A helical minibinder for a LuxR-family response regulator

The site on this LuxR-family DNA-binding response regulator from Gammaproteobacteria mixes aliphatic and aromatic side chains with charged groups and accessible backbone. A binder has to cover the nonpolar surface while compensating the polar groups for any water it displaces. Here a 69-residue minibinder meets the site with two helices.

Target sequence: MTKISVLLVDDHAVVREGYKSYLSLSEKIGTIYEVDSGESACQHYMQQPADVVVMDLSMPGMGGLECIRRLISREPRCKILVFSIHNELIYATRAIKSGAKGYICKSSVPETLVEAVCSIAQGQTYIDAPMAQQLAVNMITEQNDESKIKLLSPREFDVFCLLANGNSPREVAENLHLSYKTVCNHSTTIKEKLAVKTIAEFTLMATRQGLIEPDKLGD

Starting binder: SEQYELDGLIYLATYFIKALRRQKNRKKKEKIARTFTNYINRFYAKYGGSKRVRELVAEVRRIVAEIMQ

Here is the predicted structure of the unmutated complex.
Amino acid sequence: MTKISVLLVDDHAVVREGYKSYLSLSEKIGTIYEVDSGESACQHYMQQPADVVVMDLSMPGMGGLECIRRLISREPRCKILVFSIHNELIYATRAIKSGAKGYICKSSVPETLVEAVCSIAQGQTYIDAPMAQQLAVNMITEQNDESKIKLLSPREFDVFCLLANGNSPREVAENLHLSYKTVCNHSTTIKEKLAVKTIAEFTLMATRQGLIEPDKLGD
Amino acid sequence: SEQYELDGLIYLATYFIKALRRQKNRKKKEKIARTFTNYINRFYAKYGGSKRVRELVAEVRRIVAEIMQ
């Protein structure tokens, strides 16, 4: 029985160490490599490929979505499981379209992490059942705006989602570990790419795409 | 920052507590509890100078002990 190697990518050292400890409980999991950034993940994978990359999305700098894009671009056989605090459909949609083989939320039951790693190592896809249901609904209700949203870079997409959910630019800067100036620059570029004039239009666009449920916008 | 590390511990503690409550096999349950306790001890050694950390760790240890009865 061949044990599965894992590259665990998460910038939060405490959380990363804890998940490594949890994964190590499984007899199916072998070596667990750790890195703390998307940049390091790309470098490490090329030198020492793992069977499955477990990827957090919310990292400073490159971030998880760009890391997925780069890994898949360089090695299309790279098997990536996103393991994220985000349960919003928009993140799962972007991750899967970027080439991830699975998406699970960190709020999922603990058995799901090991189960997902094993399924993905065998060449299958794995998405949390609640998220899979939401993705199906999103695909049924998809509108013209999706093609414009595809034009966003991974970091621009992160900024778009937070702004669309009603966070201020300063809150976005805090959440993504970016300067206020950088967030404002991204906002300008996002408006240009989406052909809209105001941030309020981000919320409308995301809602029409089924990426944000109306109940979550301002209740 | 201290709050960032506390938030991480809270999230991770919730994850391990769910694992403990759901595990039916006593031997596996003890392995999970031991692994988490070792992690909590390392966290405490690093951050236990903070009263908030000490209080959180004490609460987490109490919950684990209750589950493991």

All structures and binding outcomes here are computed rather than measured. Each step mutates the parent, meaning the best design so far.

Step 1 combines Tyr15Phe and Tyr39Ala, and the predicted effect on binding is strongly positive. On helix 1, Phe15 stays among the target's Tyr19, Tyr22, Phe83 and Pro110, gives up a hydrogen bond to the Pro110 backbone and reaches Leu113. On helix 2, Ala39 loses the tyrosine's packing and its hydrogen bond to the backbone of target Val14. The largely nonpolar pocket may favor a ring without a hydroxyl, but neither mutation is tested alone. Both are carried forward.

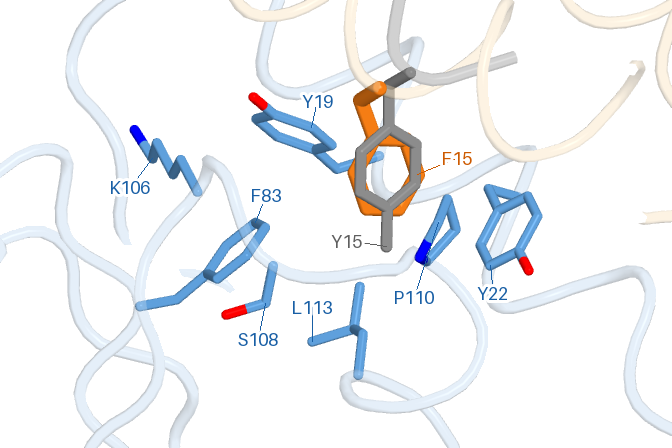
Tyr15Phe among target Tyr19, Tyr22, Phe83, Pro110 and Leu113, with the old side chain gray, the new one orange and target residues blue. Only one of the repeated predictions is pictured each time, with dashes for its possible hydrogen bonds; the discussion ignores those that don't recur across predictions.

Step 2, Tyr4His with Leu9Lys, gives lower predicted affinity than the parent. Early in helix 1, Tyr4 hydrogen-bonds to target Asp11 and, through its own backbone, to target His12, which it also lies against. Histidine keeps only a glancing contact with His12. Position 9 is marginal with either residue, so the loss plausibly comes from position 4.

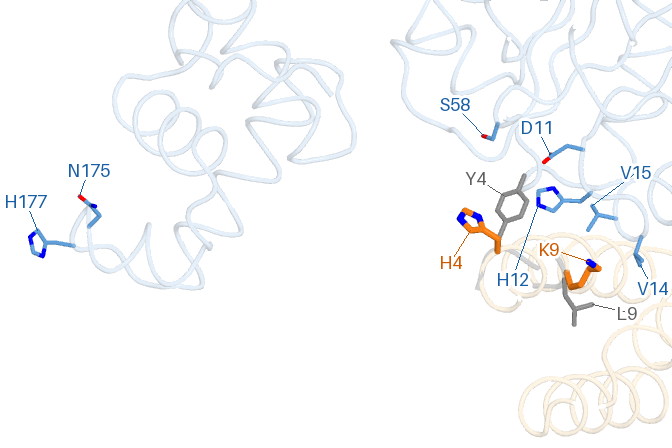
Tyr4His and Leu9Lys with target Asp11, His12, Val14 and Val15.

With Leu12Val and Phe15Tyr in step 3, the binder is expected to bind less tightly. Leu12 rests on target Gly18 and Tyr19, whereas the shorter valine trades Tyr19 for the target's Val14 and Val15. Tyr15 recovers its hydrogen bond to target Pro110, yet the pair is still a net loss.

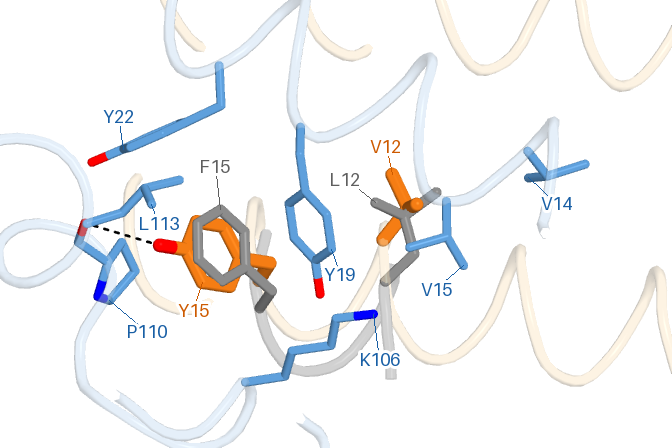
Leu12Val and Phe15Tyr with target Val14, Val15, Tyr19 and Pro110.

In step 4, Phe15Tyr with Ile32Tyr presumably makes the binder far inferior to the parent. Tyr15 again bonds to the target backbone, but here loses target Leu113. Position 32, on helix 2, meets target Leu25 with either side chain, so the bulkier ring gains no new partner.

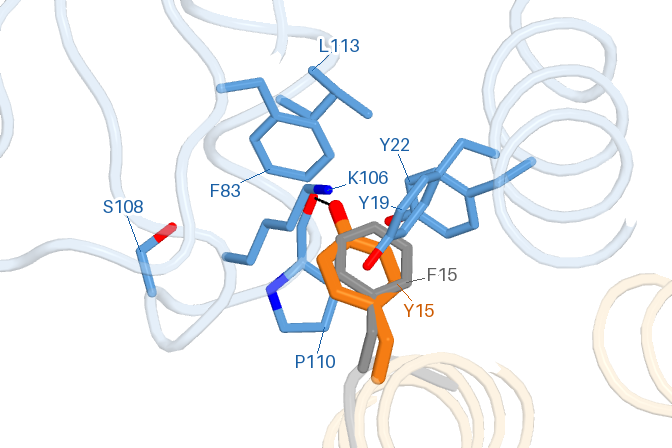
Phe15Tyr among target Tyr19, Tyr22, Phe83, Pro110 and Leu113.

Step 5 pairs Phe15Arg with Arg42Asn, and the computed effect is strongly negative. The variant cannot be placed reliably on the target, so only the parent's contacts offer a guide. Arginine would bring a charge into the aromatic pocket, and asparagine cannot keep the salt bridge from Arg42 to target Glu17. Either could be costly.

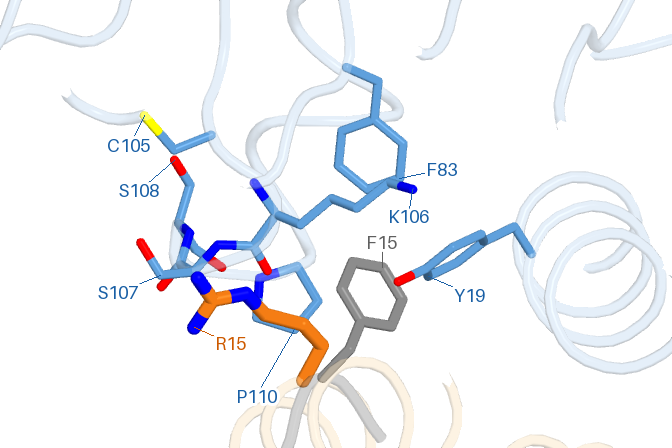
Phe15Arg laid onto the earlier design's pose, with target Tyr19, Phe83, Lys106 and Pro110.

The step 6 variant, Phe15Tyr with Phe43Tyr, has much lower predicted affinity than the parent. Tyr15 exchanges contact with target Leu113 for the backbone hydrogen bond, while the ring at binder position 43 stays against target Val14. Putting hydroxyls beside nonpolar surface may carry a desolvation cost, though these small contact changes hardly explain so large a drop.

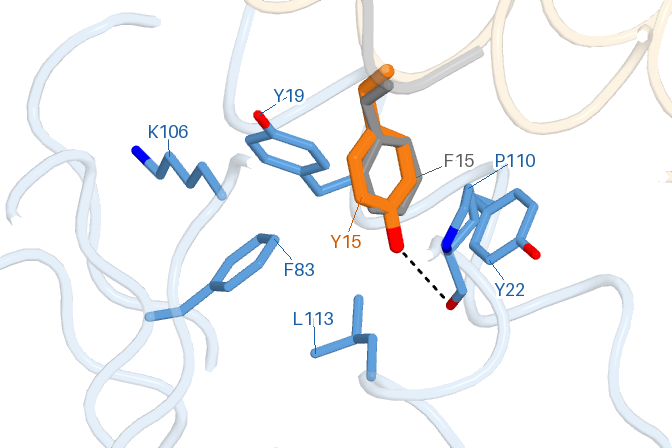
Phe15Tyr with target Tyr19, Tyr22, Phe83, Lys106, Pro110 and Leu113.

With Phe15Leu and Lys18Glu in step 7, the binder is expected to bind far less tightly. No dependable bound structure emerges. In the parent, Phe15 fills the pocket, and Lys18 lies over target Pro110 and hydrogen-bonds to the backbone of target Ser107. Leucine may fill the space poorly, and glutamate cannot donate a hydrogen bond as lysine does.

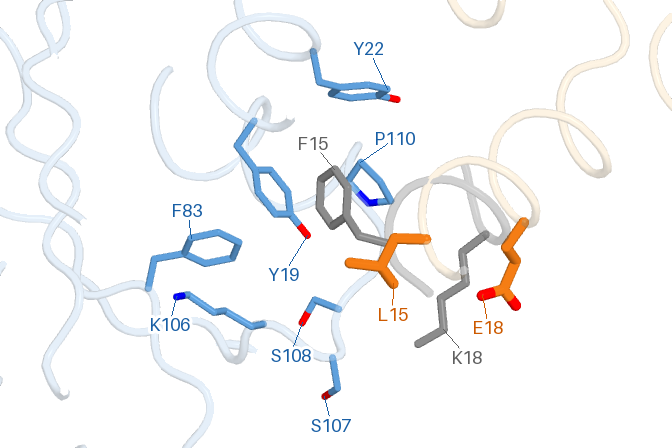
Phe15Leu and Lys18Glu with target Tyr19, Tyr22, Phe83, Ser107 and Pro110.

In step 8, Tyr11Glu alone is predicted to make the binder far superior to the parent. On helix 1, Tyr11 simply leans against target Ile85. Glutamate instead forms a salt bridge with the target's Lys106, hydrogen-bonds to its Tyr19 and contacts its Val15. This polar pairing apparently outweighs both the nearby like charge of target Asp10 and the loss of contact between binder Phe15 and target Leu113. Glu11 joins the parent.

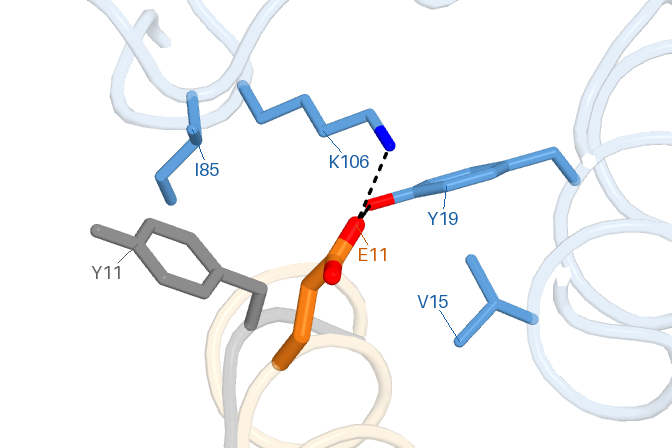
Tyr11Glu with target Val15, Tyr19, Ile85 and Lys106.

Step 9 is Leu9Phe, and its modelled effect is neutral. Leu9 has no persistent contact in this parent, and phenylalanine only grazes target Val14, probably burying too little surface to matter. Leucine stays.

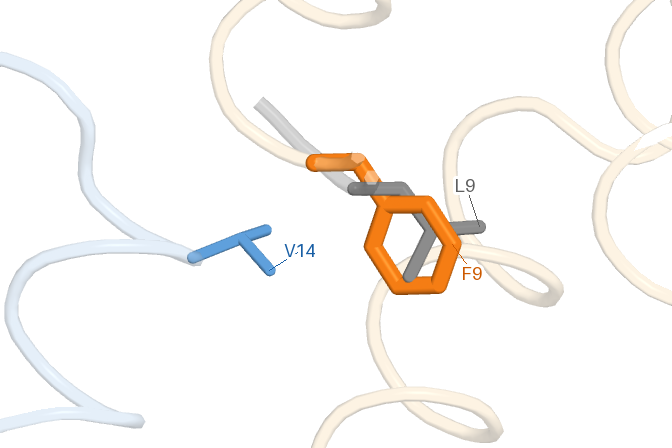
Leu9Phe beside target Val14.

Step 10, Glu5Tyr with Gly8Ile, gives far lower predicted affinity. Tyr5 loses the glutamate's faint contact with target His12, while Ile8 presses against that histidine where glycine only skimmed it. Binder Tyr4 gains a different hydrogen bond to His12, but loses the one from its backbone and its bond to target Asp11. A branched side chain at position 8 may crowd this close approach.

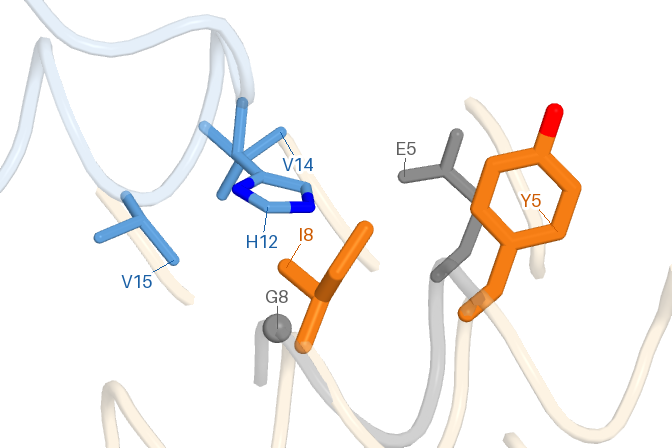
Glu5Tyr and Gly8Ile with target His12, Val14 and Val15.

With Leu12Thr and Phe16Val in step 11, binding is expected to be much weaker. Thr12 leaves target Gly18 and Tyr19 for Val14 and Val15, hydrogen-bonding to their backbone. Phe16 covers target Gly18 and Tyr22, whereas valine scarcely reaches the glycine. The new polar contacts seem a poor exchange for nonpolar cover in the middle of the interface.

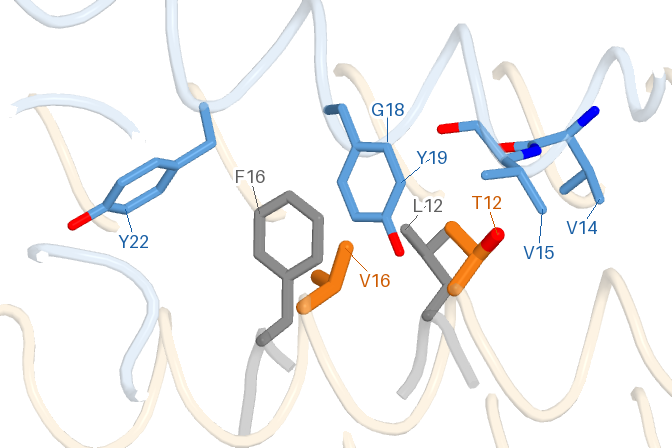
Leu12Thr and Phe16Val with target Val14, Val15, Gly18, Tyr19 and Tyr22.

In step 12, Ala19Ile with Lys31Met presumably leaves the binder inferior to the parent. Ala19 sits against target Pro110, and isoleucine extends to target Tyr22 and Glu111 as well. Position 31 only brushes target Leu25 in either form. The extra contact brings no net benefit, perhaps because the space at position 19 suits a small residue.

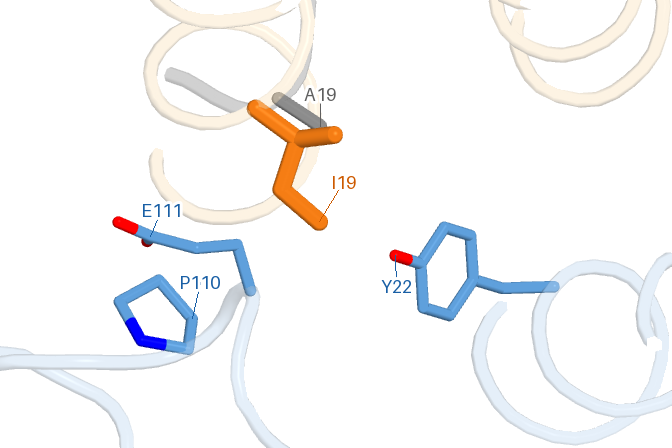
Ala19Ile with target Tyr22, Pro110 and Glu111.

Step 13 combines Leu12Val with Ala39Tyr, and the predicted effect is positive. Val12 keeps target Gly18 and swaps Tyr19 for Val15. Where Ala39 has no lasting contact, tyrosine lies across target Glu17 and Gly18 and hydrogen-bonds to the backbone of target Val14. Binder Glu11 also ceases to lie close to target Asp10. The restored tyrosine is a plausible contributor, suggesting that step 1 gains despite its removal, but the two effects are not separated. Both mutations are carried forward.

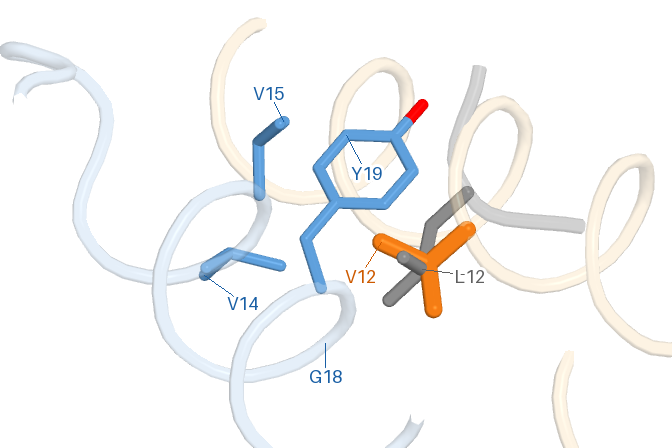
Leu12Val with target Val14, Val15, Gly18 and Tyr19.

The step 14 variant, Arg22Leu with Tyr39Asn, has predicted affinity similar to the parent's. Leu22 keeps contact with target Val109 but forfeits the salt bridge to target Glu111. Asn39 replaces the tyrosine's contacts with a hydrogen bond to target Ser21. The salt bridge may be worth little at this edge of the site, or the new bond may compensate. The parent is unchanged.

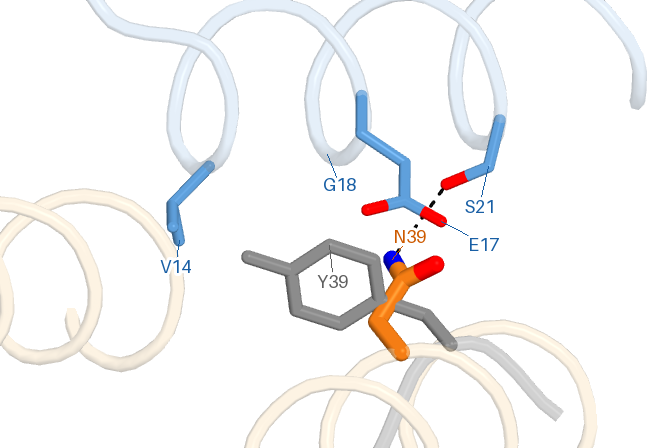
Tyr39Asn with target Val14, Glu17, Gly18 and Ser21.

With Phe15Tyr and Tyr39Gln in step 15, the binder is expected to bind about as tightly. Tyr15 again gains the bond to target Pro110 and loses target Leu113, while Gln39 preserves the hydrogen bond to target Val14 and contact with target Glu17. Any cost of tyrosine at position 15 therefore seems to depend on context, or to be offset here by glutamine. Neither mutation is kept.

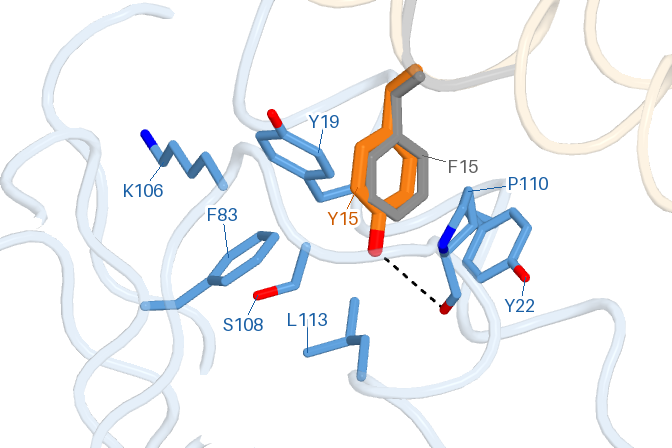
Phe15Tyr among target Tyr19, Tyr22, Phe83, Pro110 and Leu113.

In step 16, Lys31Leu presumably leaves the binder on par with the parent. Both side chains rest against target Leu25, suggesting that lysine's aliphatic stem already supplies what this contact needs. Lysine stays.

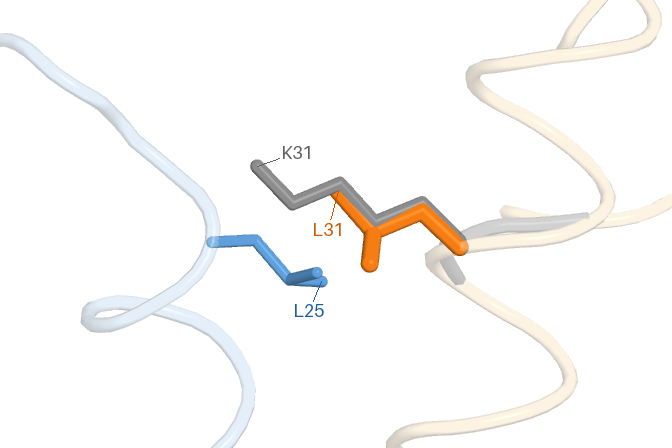
Lys31Leu beside target Leu25.

Step 17 pairs Tyr4Ser with Phe43Ile, and the computed effect is neutral. Ser4 keeps the hydrogen bond from its backbone to target His12 and adds another in place of the ring's packing. Ile43 covers target Val14 as phenylalanine does. Neither ring appears essential when these interactions survive, and the parent stands.

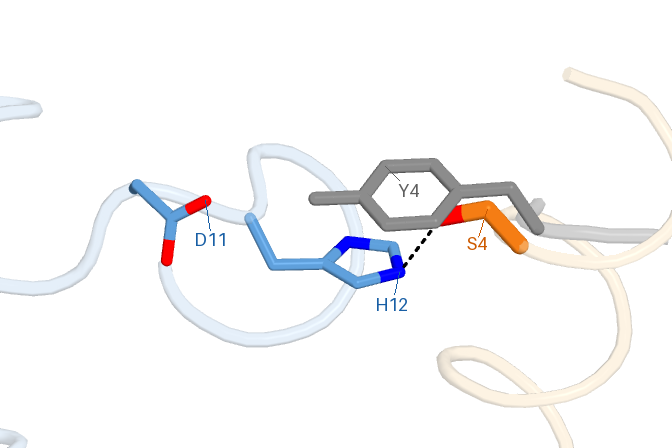
Tyr4Ser with target Asp11 and His12.

The best design overall comes from step 13. It differs from the start by Tyr11Glu, Leu12Val and Tyr15Phe, has a confidently modelled interface and is predicted to bind far better.

Final binder: SEQYELDGLIEVATFFIKALRRQKNRKKKEKIARTFTNYINRFYAKYGGSKRVRELVAEVRRIVAEIMQ

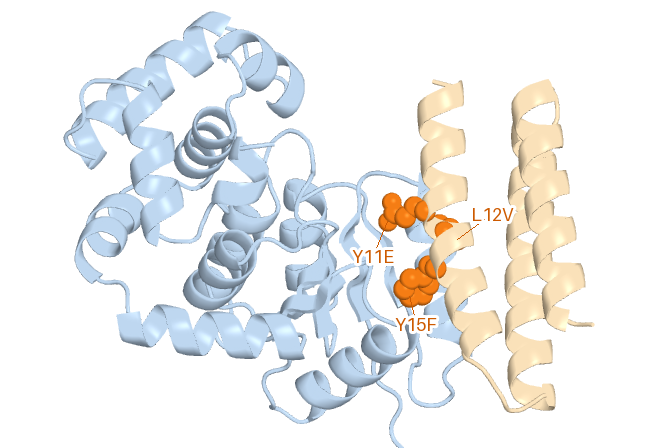
The whole final complex, with the target pale blue, the binder pale orange and the side chains that differ from the start as orange spheres.

For this target, the predictions favor an interface centered on binder helix 1. The clearest preference is for glutamate at position 11, paired with target Lys106 and Tyr19. Position 15 favors an aromatic ring in the pocket beside target Phe83, with phenylalanine safer than tyrosine. Around them, the better designs keep valine or leucine at 12, phenylalanine at 16, lysine at 18, small residues at 8 and 19, and a hydrogen bond from the backbone of position 4 to target His12.

On helix 2, the predictions favor a hydrogen-bonding side chain at 39 and nonpolar cover for target Val14 at 43, with Arg42 retained opposite target Glu17. Positions 9, 22 and 31 look more permissive. The changes to avoid, all inferred from paired mutations, are histidine at 4, added bulk at 8, 19 or 32, a charged or aliphatic residue at 15, an acid at 18, a hydroxyl at 43, and a polar residue at 12 combined with a smaller one at 16.